# Nanobody variants against a Helicobacter beta-lactamase

Target, a beta-lactamase from Helicobacter: MCLCGFSSYFDMVKAALKNKNYQKAKEFHSKAESGMCGRKYYRLGLLYFKGDGVVQDRTRAFDYFLKAIKHGEIRAYHALGLIYQYGYERPQDIVRAKRCFEKGAEMGDFVAKIALERLLRSHSYRLRKAS

Starting nanobody, numbered sequentially along the chain: EVQLVESGGGLVQAGGSLRLFCAASGFTLSDYYISWLRQAPGKRREWVALIYGESSTYYADSVKDRFTISRDNAKNTVSLQMNSLKPEDTAIYFCARADPFSSVNYDDDYDYWGQGTQVTVSS

Here is the predicted structure of the unmutated complex.
């Protein structure tokens, strides 16, 4: 678990963007990144994936989830698995989706286990295995 | 408006049973992860049980085999049947919703919370 003082600057980025103060948003984002840990990278990934208070950027979200994994954030395996499974701004890759969900489930993330079970039952997965 | 409202809490003797309810409005329960969490006085909030999809259910080890989570889609309610209650089950119980893209490991994974309902188990 990350214990950094992340939330203050992160909230300031969202507020600055809602007020269209893009210079301040950039400054606060830089300060948030300098203290980054896995949890903060994961939350940035979610933010850019959904476009919640920022311009949606699913490529950047993917990169943040990778950084989250490197810093021990297991929730990012589920997020990466979904991106691979549905191909959000990248080619669909069911093999990597399965591997991501397996790793997340192994490390104790219940939603990764649920996603794995649903993937294995899905029409797309069964069609790939049958070919 | 998305809302979650818990009910069914109360005082019960050790070994007894209670059934908690979580009524949802403004969204369809089966489209989201729905968890029960609890917070005892002076302790961190802890996850208790989860339901999602067709009938996938999961439980914390401390309540497994004693608690049962279920969903009534027609009434848009989730319930938690609590049997063989112990004094250490005393807590405020919350239901909470999480988007299927997120996780359920931390409090910040949930986007909507009920107000909580008190359960007190006396010895």

All structures and binding outcomes here were predicted from models of the interface, not measured.

## CDR3 and the helical surface

Here is the takeaway for F101->I in the binder's CDR3 loop: predicted binding improved greatly over the starting design. F101 had rested against target L46, F49, F65, A79, L82 and I83, a hydrophobic patch formed by helices. Isoleucine gave up F65 and I83, kept the others and added target K50. A compact, branched side chain may have fitted the patch more comfortably than a rigid ring. This variant became the current lead.

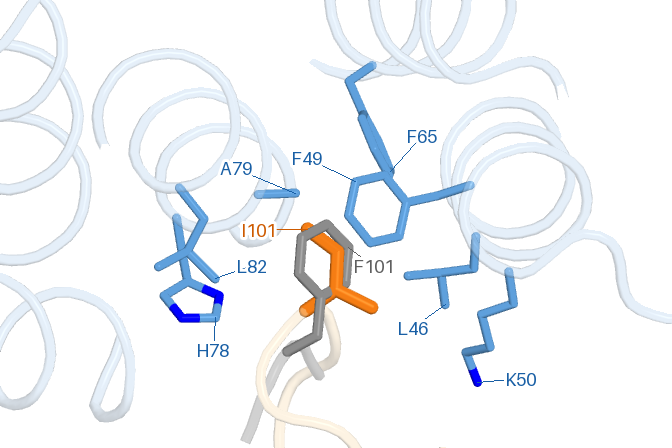
The F101->I swap, with the old side chain in gray, the new one in orange and target residues including L46, F49, F65 and L82 in blue. In every panel, a dashed line is a polar contact in that particular model; only those that persist from model to model count as bonds in the text.

I101->A in the binder likely made a poorer binder than the current lead. Isoleucine had touched target L46, F49, K50, A79 and L82, whereas alanine reached only F49. A lone methyl group was probably too small to cover the patch, and I101 stayed.

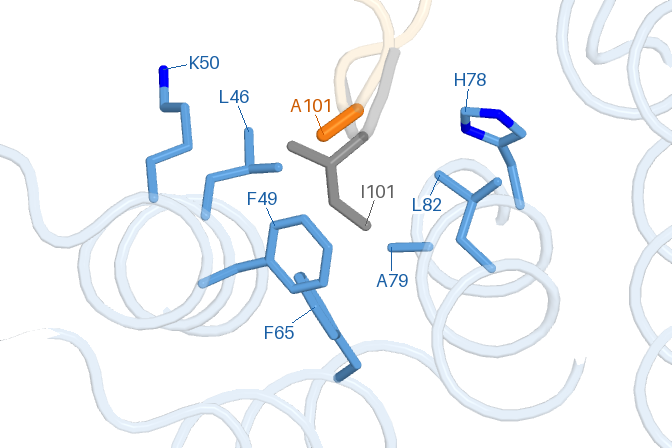
The I101->A swap beside target L46, F49, K50, A79 and L82.

Put simply, Y106->F in CDR3 was predicted to make the binder stick far less tightly. Y106 had lain against target R75, but with phenylalanine the binder could not be placed on the target with confidence. The swap removed only a hydroxyl, which suggested that this group mattered, although the contacts did not show why. Tyrosine was kept.

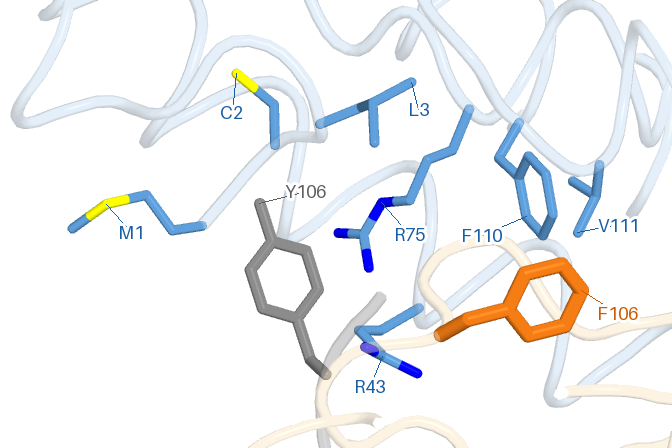
The Y106->F variant laid onto the earlier design's pose, near target R43, R75, F110 and V111.

Set against the current lead, D108->Y in CDR3 came out worse in predicted binding. D108 had made a backbone hydrogen bond to target R43. With tyrosine, the binder took a different pose in which the new ring only grazed target K70. An acidic residue plausibly suited the arginine-rich surface around R43 better than a bulky neutral one, and the swap was dropped.

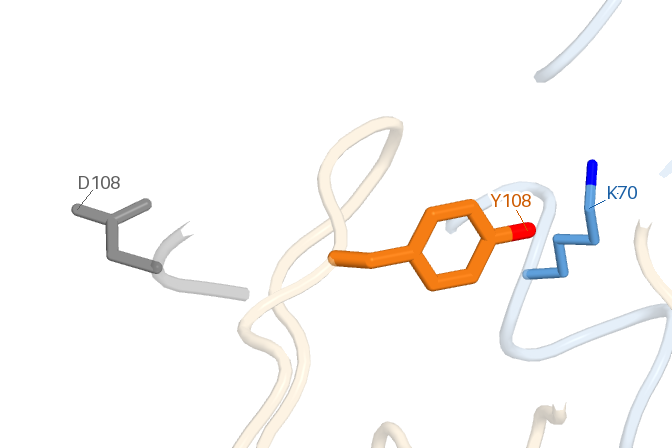
The D108->Y swap near target K70, with the old binder laid onto the variant's pose.

Modelling I101->V suggested essentially unchanged binding. Valine met the same target residues as isoleucine, L46, F49, K50, A79 and L82, and added a backbone hydrogen bond to target H78. Either branched aliphatic side chain appeared large enough for this patch. With no clear gain, the current lead retained I101.

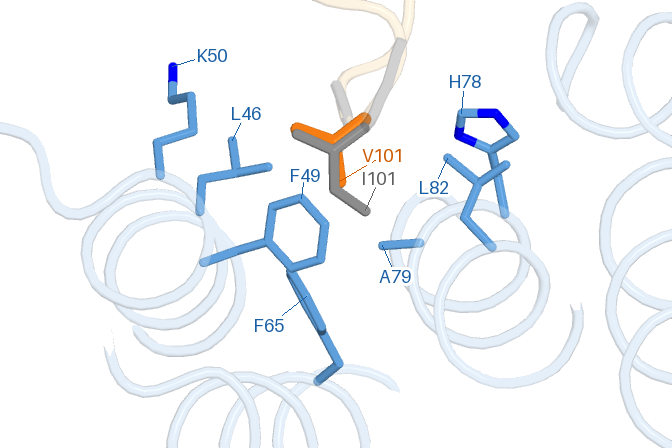
The I101->V swap among target L46, F49, K50, H78, A79 and L82.

## CDR2 and CDR1 around target I114

With Y58->D in CDR2, the binder's predicted affinity fell sharply. Y58 had leaned on target F110 and I114 and formed a hydrogen bond with E117, while the aspartate variant had no reliable pose. A negative charge was probably unwelcome beside two hydrophobic side chains and a glutamate. The swap was not carried forward.

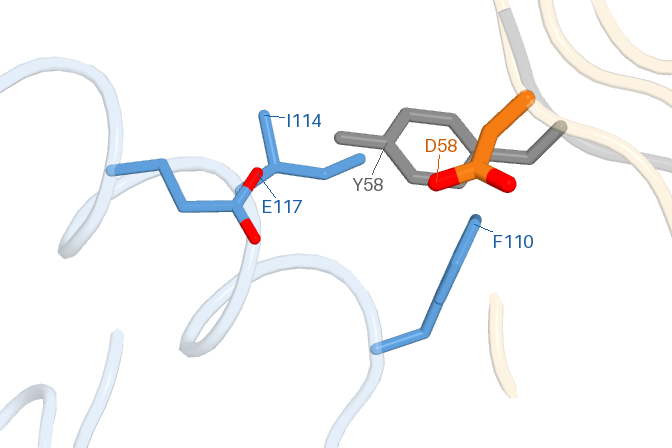
The Y58->D swap with target F110, I114 and E117.

The takeaway for Y52->L in CDR2 was that predicted binding held steady. Tyrosine had contacted target I114 and R118, and leucine retained only R118. Neither the aromatic ring nor its contact with I114 seemed essential at this position. The current lead was left as it was.

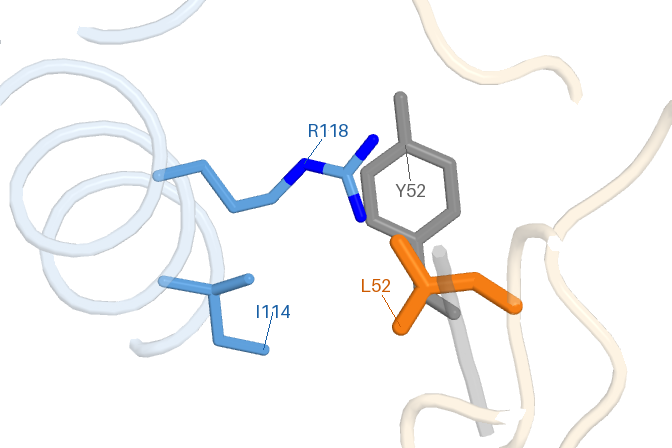
The Y52->L swap next to target I114 and R118.

Y33->F in CDR1 likely gave a better binder than the current lead. Y33 had formed a hydrogen bond with target H78 and sat against V111 and I114, whereas phenylalanine touched only V111. These reduced contacts did not explain the gain, though the hydroxyl may have cost more to strip of water than its hydrogen bond repaid. The variant, carrying F33 and I101, became the current lead.

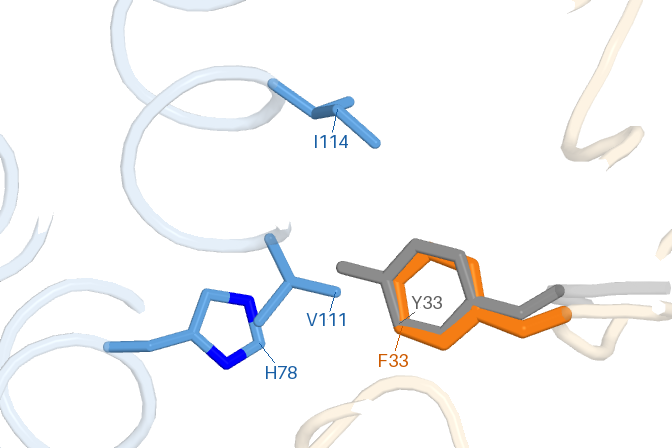
The Y33->F swap with target H78, V111 and I114.

## Contacts with target R75, R118 and H78

In plain terms, D109->Q in the binder's CDR3 was expected to loosen its hold greatly. The aspartate had formed a salt bridge with target R75, while glutamine only brushed Y42, L46 and R75. Elsewhere, binder Y58 gained a hydrogen bond to target E117, and the backbone hydrogen bond to target H78 passed from binder S102 to P100. These adjustments apparently could not replace the charge pair, so the aspartate stayed.

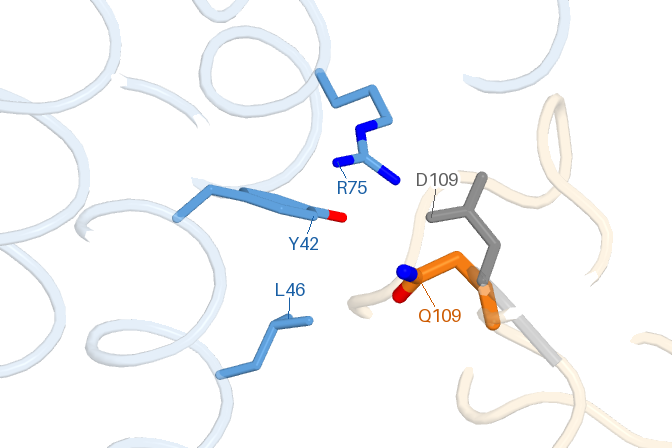
The binder's D109->Q swap beside target Y42, L46 and R75.

Compared with the current lead, Y106->L was far worse in predicted binding. Where tyrosine had rested on target R75, leucine left the binder without a dependable placement. Taken with the phenylalanine variant, this suggested that hydrophobic bulk alone could not substitute for tyrosine beside the arginine. Y106 remained.

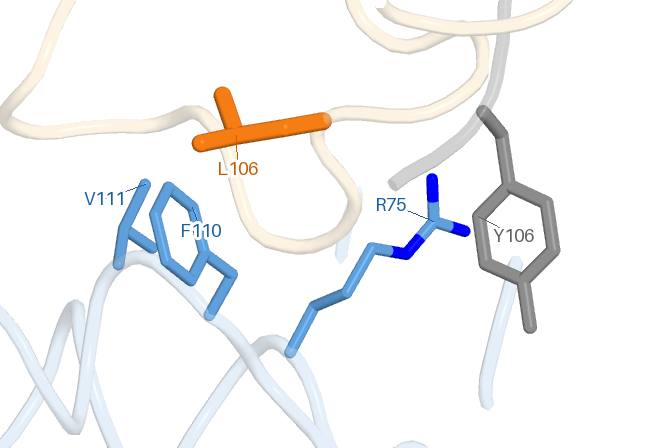
The Y106->L variant overlaid on the earlier design's pose, with target R75, F110 and V111.

The calculation for Y52->W pointed to about the same binding as before. Tryptophan lay against target R118 just as tyrosine had, although binder D108 lost a salt bridge to target R39. With tyrosine, leucine and tryptophan all faring alike, position 52 seemed tolerant of sizeable side chains able to reach R118. The swap was not adopted.

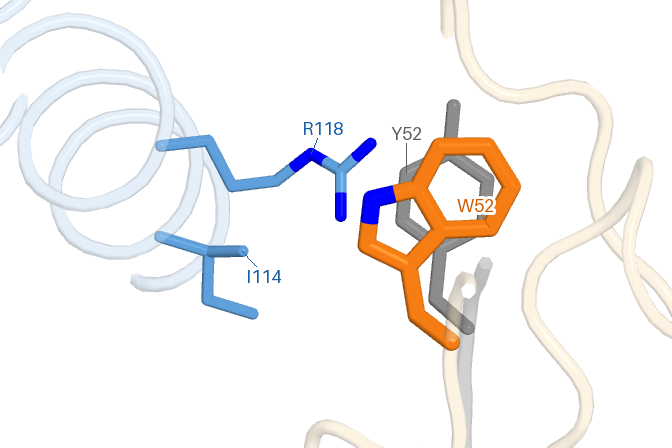
The Y52->W swap alongside target I114 and R118.

With S102->Y in CDR3, computed affinity dropped steeply. Serine had touched target L46 and made a backbone hydrogen bond to H78. Tyrosine contacted L46 and K50 but lost that bond, while binder P100 gained a backbone hydrogen bond to H78 and binder D99 a salt bridge to target K50. The large ring may have pushed the loop into a less favorable arrangement despite the new contacts. Serine was retained.

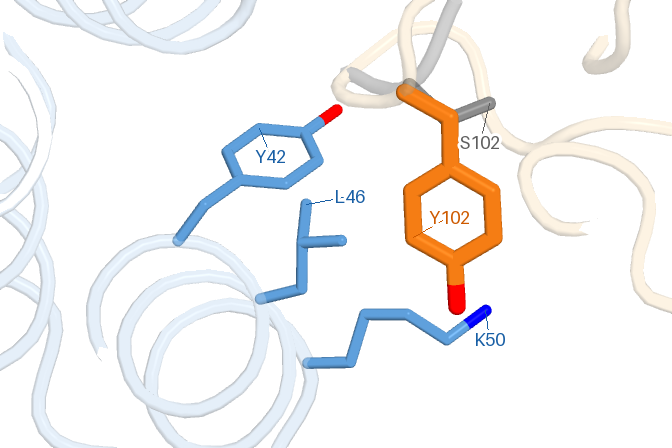
The S102->Y swap near target Y42, L46 and K50.

## The hydrophobic patches at target F110 and F49

For Y58->A, the takeaway was that predicted binding improved. Tyrosine had covered target F110 and I114, whereas alanine scarcely reached I114. Other binder residues made new contacts: F33 with target H78, L50 with I114 and V104 with F110. Binder N105 lost its hydrogen bond to target D109.

Removing the ring may have let these residues settle closer. The earlier result with aspartate therefore probably reflected its charge more than the missing tyrosine. A58 joined F33 and I101 in the current lead.

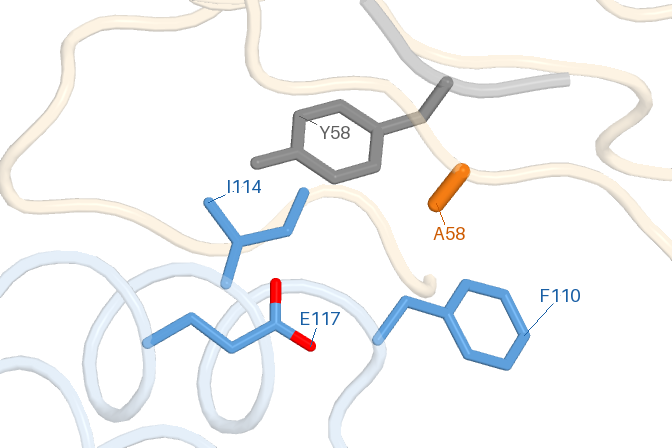
The Y58->A swap facing target F110, I114 and E117.

D99->W in CDR3 likely produced a far poorer binder than the current lead. Aspartate had sat against target K50, and tryptophan reached both K50 and F49. New hydrogen bonds linked the backbone of binder I101 to target H78 and binder D109 to target Y42. However, I101 lost contact with target L46 and K50, and binder L50 lost target I114. The bulky indole seemed to disturb more valuable packing than it supplied, so D99 stayed.

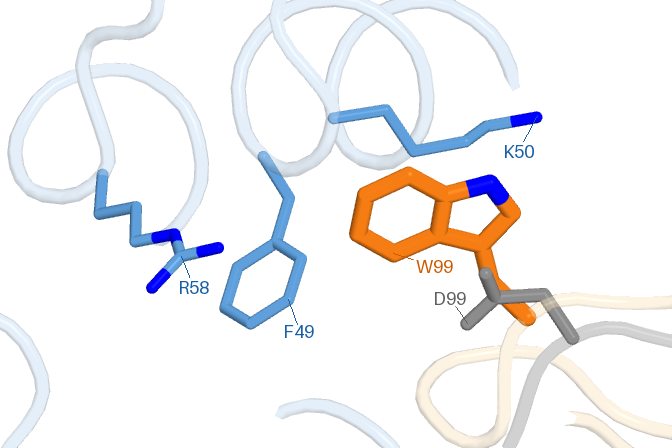
The D99->W swap with target F49, K50 and R58.

## The arginine cluster and the CDR2 face

Simply put, D108->L was predicted to make the binder stick less tightly. In the current lead, D108 formed salt bridges with target R39 and R75 and a backbone hydrogen bond to R43. Leucine found no consistent partner, and the binder adopted another pose. As with tyrosine at this position, losing the negative charge probably removed an anchor to the arginines. The swap was set aside.

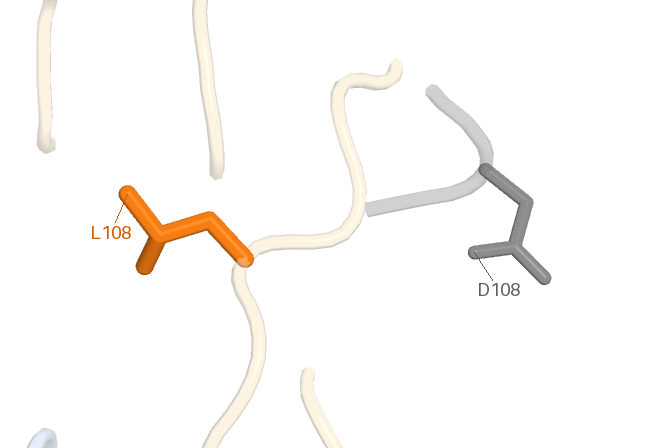
The D108->L swap, with the old binder laid onto the variant's pose.

Relative to the current lead, L50->W in CDR2 was predicted to bind far worse. Leucine had nestled against target I114, but no convincing pose emerged with tryptophan. There may have been too little room for so large a ring, although no contacts were available to confirm this. L50 was kept.

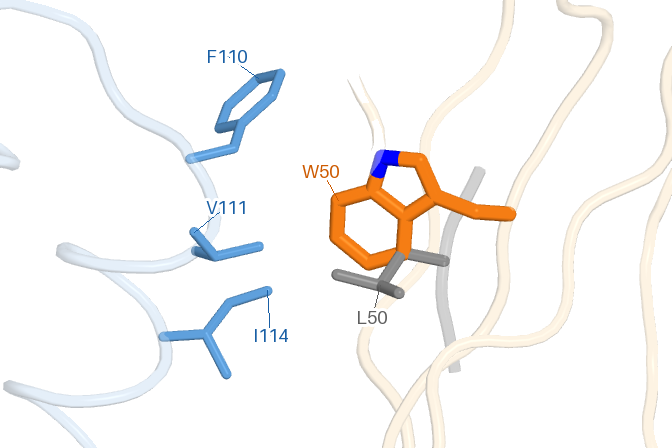
The L50->W swap near target F110, V111 and I114.

Modelling Y106->P suggested poorer binding. The contact between tyrosine and target R75 disappeared, and in a different pose proline only skimmed target K70. Proline both removed the phenolic ring and constrained the backbone, and either change could have contributed. The current lead again kept Y106.

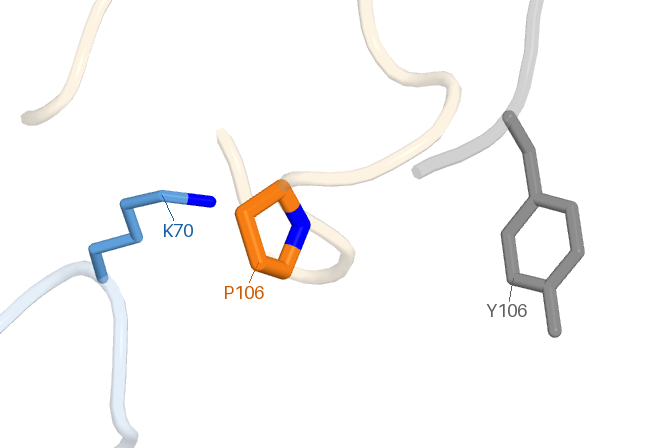
The Y106->P swap beside target K70, with the old binder overlaid on the variant's pose.

## The whole interface

The best design overall combined F101->I, Y33->F and Y58->A. It was predicted to bind far better than the starting nanobody, and its interface was modelled with confidence.

Final sequence: EVQLVESGGGLVQAGGSLRLFCAASGFTLSDYFISWLRQAPGKRREWVALIYGESSTAYADSVKDRFTISRDNAKNTVSLQMNSLKPEDTAIYFCARADPISSVNYDDDYDYWGQGTQVTVSS

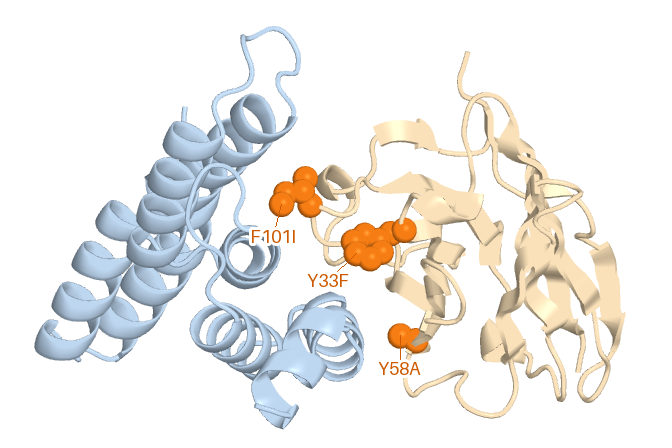
The final complex, with the target in pale blue, the binder in pale orange and the side chains that differ from the start as orange spheres.

The predictions favored a binder whose CDR3 paired hydrophobic fit with complementary charge. Binder position 101 did best with isoleucine or valine on the patch around target L46, F49, A79 and L82, where alanine seemed too small and phenylalanine poorly shaped. Aspartates were preferred at binder positions 108 and 109, facing the cluster of target R39, R43 and R75. Tyrosine at 106, also against R75, outperformed every replacement tried, even phenylalanine.

Around target F110, V111 and I114, the predictions favored uncharged, nonpolar binder residues: phenylalanine at 33, leucine at 50 and a small alanine at 58. Position 52, against target R118, accepted tyrosine, leucine or tryptophan about equally. The changes to avoid, by these predictions, were neutralizing binder D108 or D109, replacing Y106, placing an acid at 58, and putting large aromatic rings at 50, 99 or 102.